User: The target is a CHC2 zinc finger domain-containing protein from Prevotella.

Target sequence: MNRETIQQLRQLPVEGVAERLGLRVTRHKSLCPFHDDHHASLTFNVRRNTYRCFACDAHGGTIDLVMRHFAQGLSRRLPLAG

Starting nanobody, numbered sequentially: QVQLQESGGGLVQAGGSLRLSCTVSGRISDYAALGWFRQAAGKGREFVAAMLWGFGFTYHTDSVKGRFTISKDSAKNTMYLQMNSLKPEDTAVYYCAHRPPGGTGPGPKYYDNWGQGTQVTVSS

The two are predicted to dock like this:
Amino acid sequence: MNRETIQQLRQLPVEGVAERLGLRVTRHKSLCPFHDDHHASLTFNVRRNTYRCFACDAHGGTIDLVMRHFAQGLSRRLPLAG
Amino acid sequence: QVQLQESGGGLVQAGGSLRLSCTVSGRISDYAALGWFRQAAGKGREFVAAMLWGFGFTYHTDSVKGRFTISKDSAKNTMYLQMNSLKPEDTAVYYCAHRPPGGTGPGPKYYDNWGQGTQVTVSS
């Protein structure tokens, strides 16, 4: 794994990463892709560069967001702490 | 858009090794995945492994974990599948495929472009 590429991902704006993953971000919120969400429960903290879902408690930084999205449906046991 | 070409298949004795290559024409998004599938005679396509292209995260199905390793060479726009400790049960046509950004899961419905396949035959 290229550590320079991972460091670059960590520093990308989390809302931009979310949009590249296909999420529609409006006013620092989106529908959560990690559960059947109808309430824009996924929130983004631009200053901390983090995300958190208030419904399913998925959370972390850009690396966590990308990994959790990629692993969705692939692993029966996702890490709870991201 | 992207076009994929597998190579490296062949006949090998049980316990042997092969390395498959998947060369991709066109641009691959960092947020796209490349996957390996296989299809044994009379069966459907089975997910084997995938890699998130730009960031190198990988996943391997349980039956190949520890024996198969997915890797890439970004300069050559090429993904590899190193297959070690091969068993007759690994005999199949192996396909590589492209999964666009936003796709999730191992199912073939999330992959929009496929290679033509390369035969791997493992003899006893």
């Amino acid at each position: 794994m290229n550590r320079e590429t991972i460091q670059q991902l960590r520093q990308l704006p989390v809302e931009g990463v979310a949009e590249r993953l296909g999420l529609r971000v409006t006013r620092h919120k989106s529908l959560c892709p990690f559960h059947d969400d109808h309430h824009a429960s996924l929130t983004f903290n631009v200053r901390r560069n983090t995300y958190r879902c208030f419904a399913c408690d998925a959370h972390g930084g850009t690396i966590d967001l990308v990994m959790r999205h990629f692993a969705q449906g692939l692993s029966r046991r996702l890490p709870l702490a991201g | 858009q992207v076009q994929l070409q597998e190579s490296g298949g062949g006949l090998v004795q049980a316990g042997g090794s092969l390395r498959l290559s998947c060369t991709v024409s066109g641009r691959i998004s960092d947020y796209a995945a490349l996957g390996w599938f296989r299809q044994a005679a009379g069966k459907g396509r089975e997910f084997v492994a995938a890699m998130l292209w730009g960031f190198g995260f990988t996943y391997h199905t349980d039956s190949v974990k520890g024996r198969f390793t997915i890797s890439k060479d970004s300069a050559k726009n090429t993904m590899y599948l190193q297959m070690n400790s091969l068993k007759p049960e690994d005999t199949a046509v192996y396909y590589c495929a492209h999964r666009p950004p936003g796709g999730t899961g191992p199912g073939p419905k999330y992959y929009d472009n496929w290679g033509q396949g390369t035969q791997v035959t493992v003899s006893s």

Expert: All structures and effects on binding here come from computation, not from experiment.

User: What does Met51Arg/Phe57Leu/Tyr59Ser/Pro106Ala do to the nanobody?

Expert: It is predicted to weaken binding, so the starting design remains the parent. In CDR2, Tyr59 lies against target Phe70, Leu74 and Ser75 and hydrogen-bonds to the Leu74 backbone. The much shorter serine keeps only Phe70, which may explain the loss. In CDR3, Ala106 meets target Ser75 instead of Leu74.

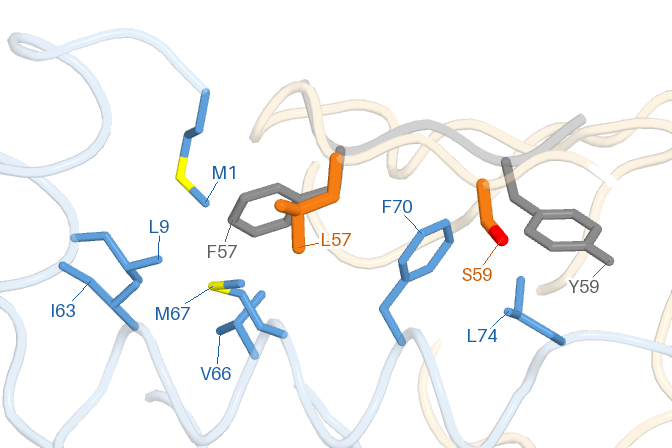
Phe57Leu and Tyr59Ser near target Met67, Phe70 and Leu74, with old side chains gray, new ones orange and target residues blue. Each close-up shows one of several predicted models, with close polar atoms joined by dashes; some don't hold up in repeat predictions, and the text doesn't count them.

User: And Ala33Ser/Phe57Leu/Arg99Lys/Pro106Arg?

Expert: This mutant is predicted to strengthen binding and becomes the parent. Arg106 keeps proline's contact with target Leu74, reaches Arg76 and forms a backbone hydrogen bond with Gly73, a plausible source of the gain. Leu57 gives up target Ile6 but still covers the hydrophobic patch of Met1, Val66, Met67 and Phe70. Ser33 and Lys99 only graze the target.

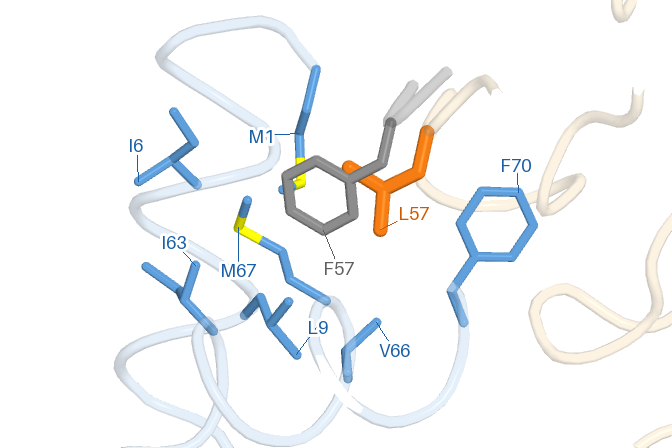
Phe57Leu beside target Met1, Ile6, Val66, Met67 and Phe70.

User: What about Leu52Ser/Phe55Arg/Leu57Arg/Thr104Arg?

Expert: Predicted binding weakens sharply, and the mutant cannot be placed reliably on the target. In the parent, Leu52 rests on target Phe70, Phe55 on Met1, Thr5 and Leu9, and Leu57 on the neighboring patch. Serine and charged arginines probably suit this largely nonpolar surface poorly.

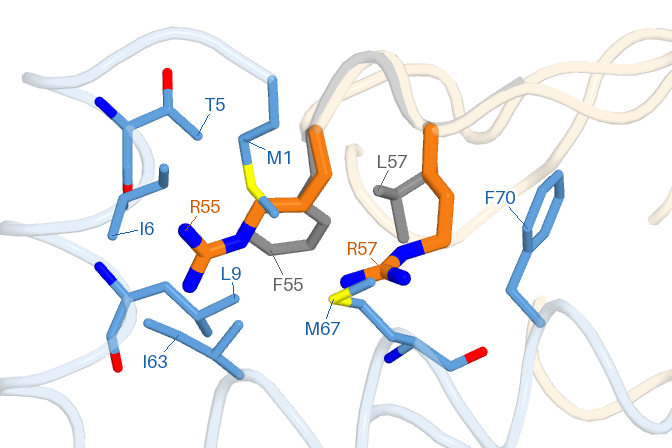
Phe55Arg and Leu57Arg, overlaid on the parent's pose, near target Met1, Leu9 and Phe70.

User: How does Ser29Ala/Tyr31Ala/Leu57His/Thr58Leu fare?

Expert: It is predicted to weaken binding greatly, with no dependable pose. Alanine removes the CDR1 ring that lies against target Arg20 and Leu21, while histidine brings polarity to Leu57's hydrophobic site. Either could matter more than the changes at 29 and 58, which hardly meet the target.

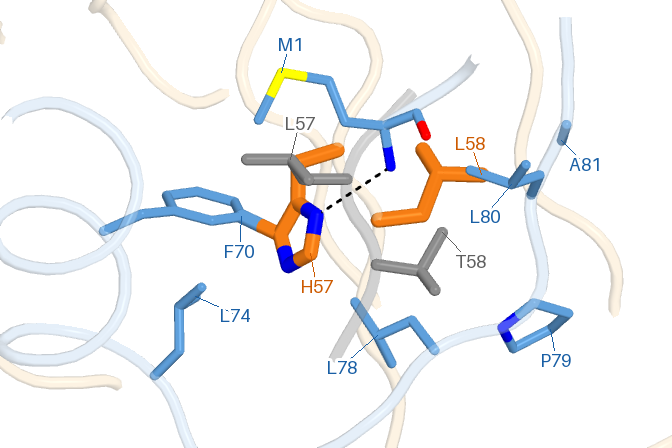
Leu57His and Thr58Leu with target Met1, Phe70 and Leu74.

User: What happens with Gly54Leu/Phe55Tyr/Thr58Ile/Tyr59Met?

Expert: A large drop in binding is predicted. Met59 keeps target Phe70 but trades Leu74 for Ala71. Framework Phe47 also loses target Leu74, and Arg106 loses Gly73 and Arg76, suggesting a looser hold on that loop. Tyr55 no longer reaches target Met1. A new salt bridge from nanobody Asp30 to target Arg20 does not compensate.

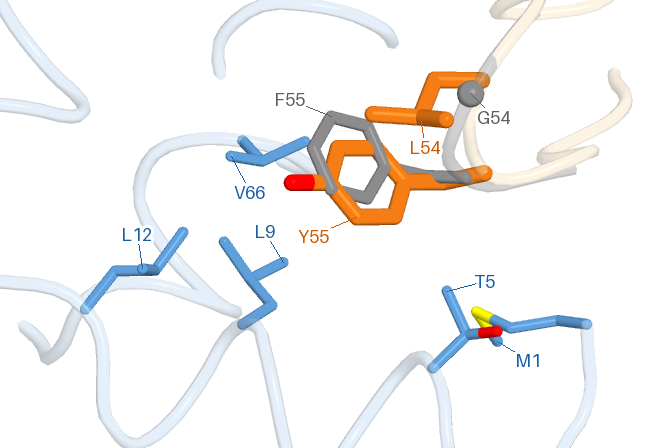
Phe55Tyr and Gly54Leu near target Met1, Thr5 and Leu9.

User: And Met51Thr/Leu52Met/Tyr59Thr/Gly102Val?

Expert: Binding is predicted to be much weaker. Met52 adds target Val66 and Val102 settles against target Gly22, but Thr59 keeps only Phe70 and loses Leu74. Threonine seems too short to bridge the target's helix and loop as tyrosine does, though the mutations are not tested separately.

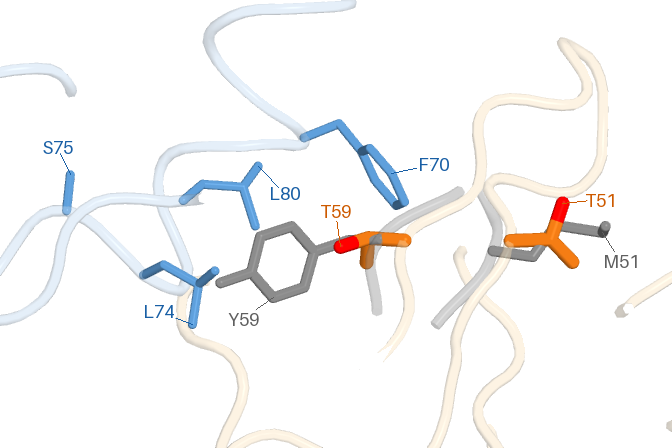
Tyr59Thr and Met51Thr near target Phe70, Leu74 and Ser75.

User: What does Ala50Ile/Tyr59Phe/Gly102Thr/Arg106Lys give?

Expert: It is predicted to weaken binding severely, leaving the pose uncertain. Phe59 drops only a hydroxyl and Lys106 keeps the charge, but Ile50 adds bulk where alanine already meets target Leu74, and Thr102 may stiffen CDR3. The contacts cannot identify the cause.

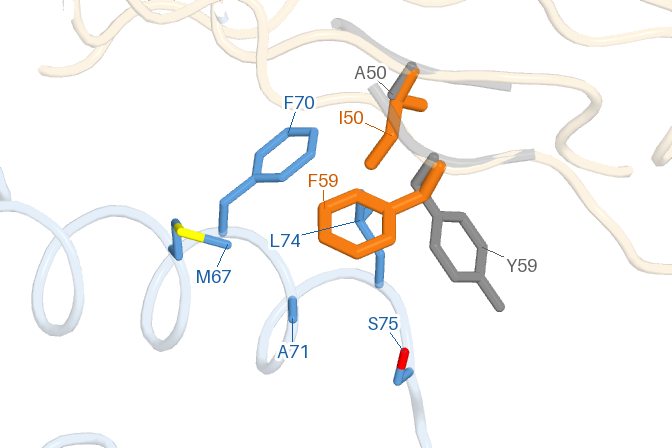
Tyr59Phe and Ala50Ile, superimposed on the parent's pose, near target Phe70 and Leu74.

User: How about Phe55Gln/Leu57Asn/Tyr59Arg/Arg106Lys?

Expert: Predicted binding falls steeply, and no convincing complex emerges. The CDR2 side chains that cover target Leu9, Val66, Met67 and Phe70 become polar or charged. Burying such groups probably costs them their hydrogen bonds to water with little in return.

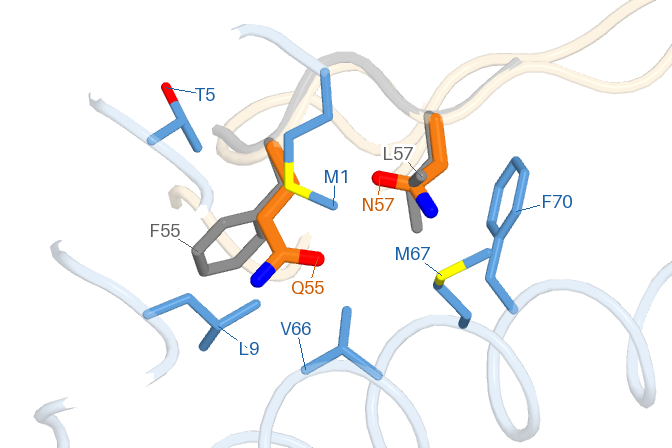
Leu57Asn and Phe55Gln, placed on the parent's pose, near target Leu9, Val66 and Met67.

User: And Phe55Tyr/Tyr59Pro/Pro101Val/Gly103Leu?

Expert: This is predicted to weaken binding greatly, without a trustworthy pose. Proline removes the ring spanning target Phe70 and Leu74 and may distort the nanobody's strand. Tyr55 adds a hydroxyl at a mostly nonpolar site, while the mutations at 101 and 103 could reshape CDR3.

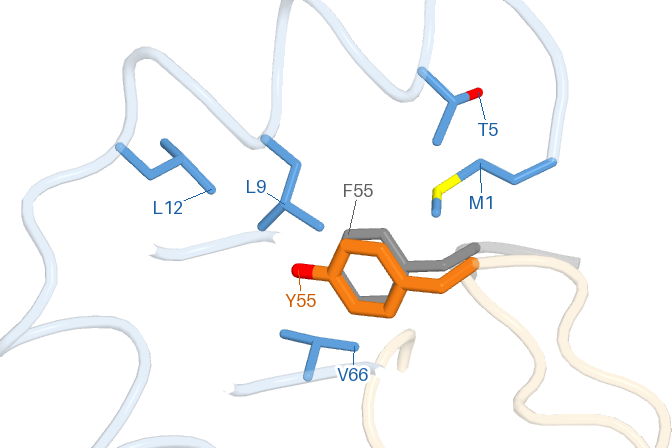
Phe55Tyr, laid over the parent's pose, near target Thr5, Leu9 and Val66.

User: What about Thr58Ile/Gly103Lys/Thr104Ile/Lys109Glu?

Expert: These mutations are predicted to strengthen binding, and the mutant is the new parent. Thr104 rests only on target His69, whereas the larger, nonpolar isoleucine also reaches Pro33 and Gln72. That is the likeliest explanation, since Ile58, Lys103 and Glu109 make little or no contact. Nanobody Ala50, Phe55 and Tyr59 also pick up target Phe70, Val66 and Ser75, respectively, although Arg106 loses its bond to Gly73.

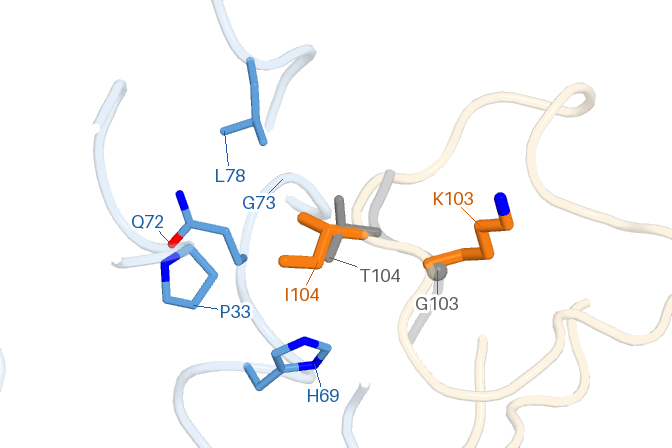
Thr104Ile and Gly103Lys beside target Pro33, His69 and Gln72.

User: What does Tyr31Ile/Ala50Gly/Tyr59Ala/Lys99Gln do?

Expert: Much weaker binding is predicted, and the placement is unreliable. The mutant loses the ring against target Arg20 and Leu21, the ring across Phe70, Leu74 and Ser75, and Ala50's methyl group against Phe70. Smaller replacements probably leave too little surface to anchor it.

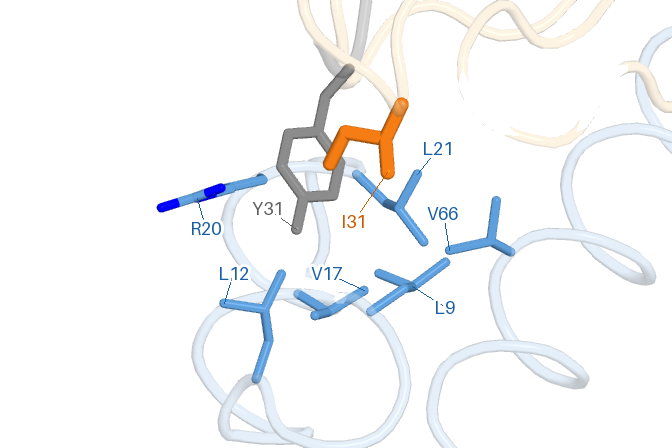
Tyr31Ile near target Val17, Arg20 and Leu21.

User: And Ala50Ser/Leu52Phe/Tyr59Leu/Lys99Val?

Expert: The mutant is predicted to bind far more weakly, with no settled pose. The parent's Ala50, Leu52 and Tyr59 all surround target Phe70. Serine adds polarity there, phenylalanine may crowd it, and leucine lacks tyrosine's flat face, so shape may matter as well as hydrophobicity.

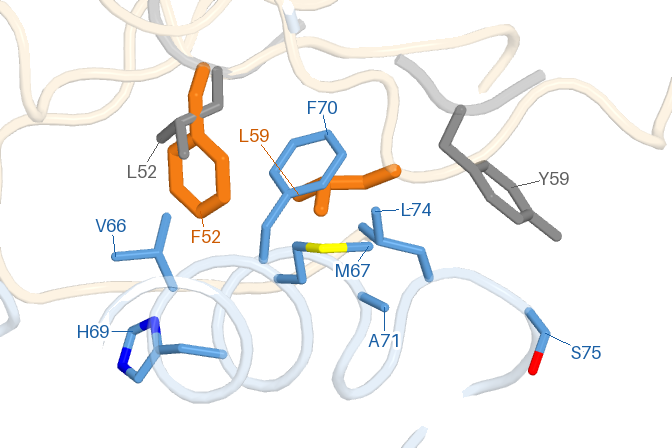
Tyr59Leu and Leu52Phe, mapped onto the parent's pose, around target Phe70 and Leu74.

User: How does Phe55Tyr/Leu57Ile/Tyr59Lys/Gly102Ser compare?

Expert: It is predicted to weaken binding substantially. Tyr55 gains target Met1, but both it and Ile57 lose Val66. Lys59 keeps only target Phe70, and Arg106 loses a hydrogen bond to the Ser75 backbone. The hold on both helix and loop appears to suffer.

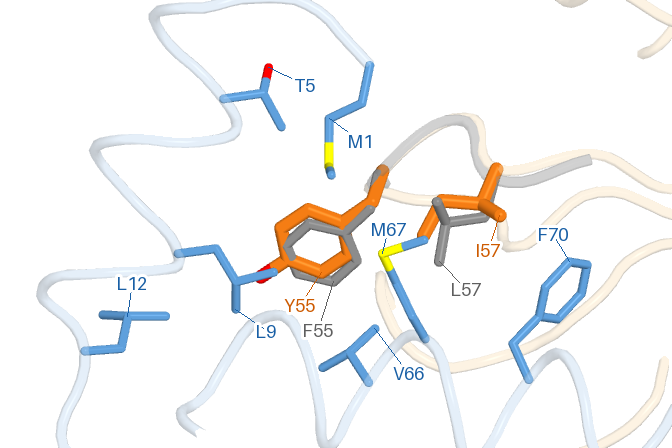
Leu57Ile and Phe55Tyr near target Met1, Leu9, Val66 and Met67.

User: What happens with Tyr31Ala/Gly102Leu/Gly105Val/Arg106Phe?

Expert: Predicted binding drops greatly, and the nanobody shifts position. Leu102 gains a backbone hydrogen bond with target Leu21 and lies against Leu23, Pro33 and His69. However, Phe106 moves to target His35 and Asp36, abandoning arginine's bonds to the Leu74 and Ser75 backbone. Ala31 loses target Arg20, Phe55 loses Thr5 and Val66, and Leu57 loses Met67. The new contacts apparently cannot replace these.

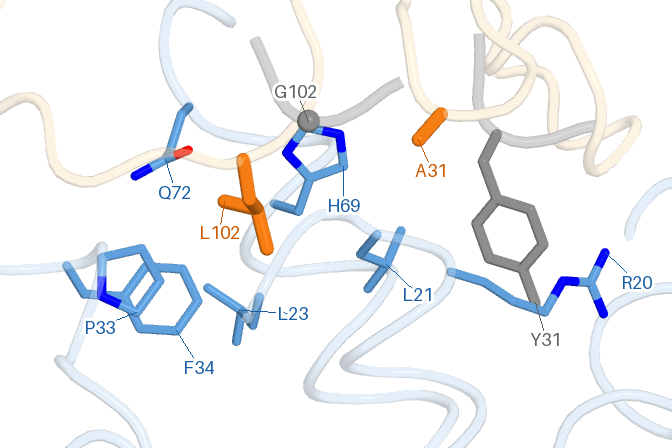
Gly102Leu and Tyr31Ala near target Arg20, Leu21, Pro33 and His69.

User: And Phe55Ser/Leu57Phe/Ile58Leu/Arg106His?

Expert: A severe weakening is predicted, with no credible pose. Serine strips away the ring covering target Thr5, Leu9 and Val66, and histidine may be too short to reproduce Arg106's hydrogen bonds. Phe57 is a less likely cause, since the starting design accommodates it.

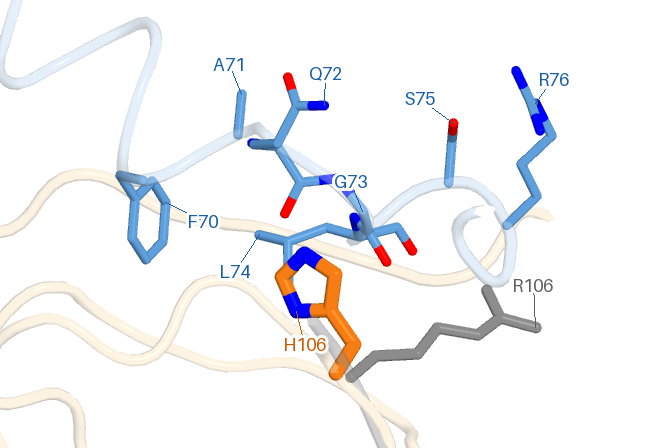
Arg106His, overlaid on the parent's pose, near target Leu74, Ser75 and Arg76.

User: What about Tyr31Phe/Ala50Leu/Gly105Phe/Arg106Ile?

Expert: It is predicted to weaken binding greatly, and the pose moves. Phe31 keeps target Arg20 and Leu21 and adds Val17, but Ile106 loses arginine's hydrogen bonds and only brushes Leu74. Leu50 sits against target Phe70 while Tyr59 loses Phe70 and Ser75, and Leu57 loses Val66. Added bulk at 50 or 105 may displace the nanobody.

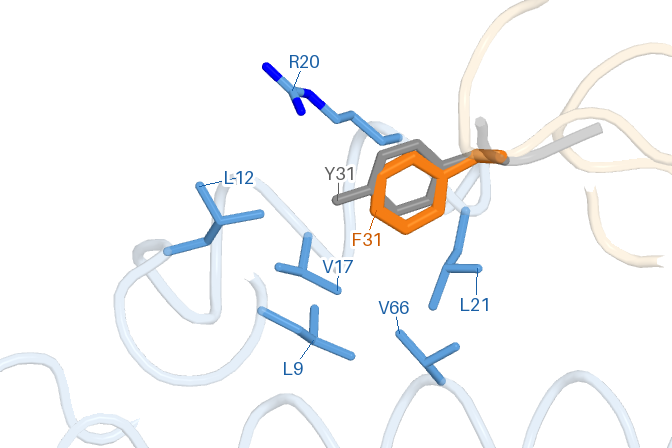
Tyr31Phe near target Val17, Arg20 and Leu21.

User: Which design is best overall?

Expert: The one carrying Ala33Ser/Phe57Leu/Thr58Ile/Arg99Lys/Gly103Lys/Thr104Ile/Pro106Arg/Lys109Glu. It is predicted to bind far more strongly than the start, with a confidently modelled interface.

Its sequence: QVQLQESGGGLVQAGGSLRLSCTVSGRISDYASLGWFRQAAGKGREFVAAMLWGFGLIYHTDSVKGRFTISKDSAKNTMYLQMNSLKPEDTAVYYCAHKPPGKIGRGPEYYDNWGQGTQVTVSS

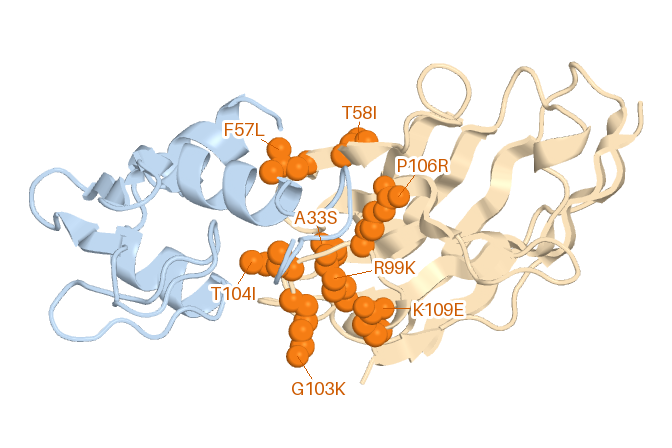
The final complex, with the target pale blue, the nanobody pale orange and side chains that differ from the start as orange spheres.

User: What does this target want from a binder?

Expert: The predictions favor a closely fitted hydrophobic CDR2 surface. Ala50, Leu52 and Tyr59 surround target Phe70, with Tyr59 extending to Leu74 and Ser75 and framework Phe47 also meeting Leu74. Phe55 covers target Thr5, Leu9 and Val66, and Leu57 covers Met1, Val66, Met67 and Phe70. At the edges, they favor an aromatic ring at 31 against target Arg20 and Leu21, nonpolar Ile104 against Pro33, His69 and Gln72, and Arg106 hydrogen-bonding to the backbone of Leu74 and Ser75.

They disfavor polar or charged side chains at 52, 55 and 57, bulk at 50, and replacing Gly102 or Gly105. Every mutant that replaces Tyr31, Phe55 or Tyr59 is predicted to bind more weakly. Because the mutations always come in groups, each single-position preference remains an inference.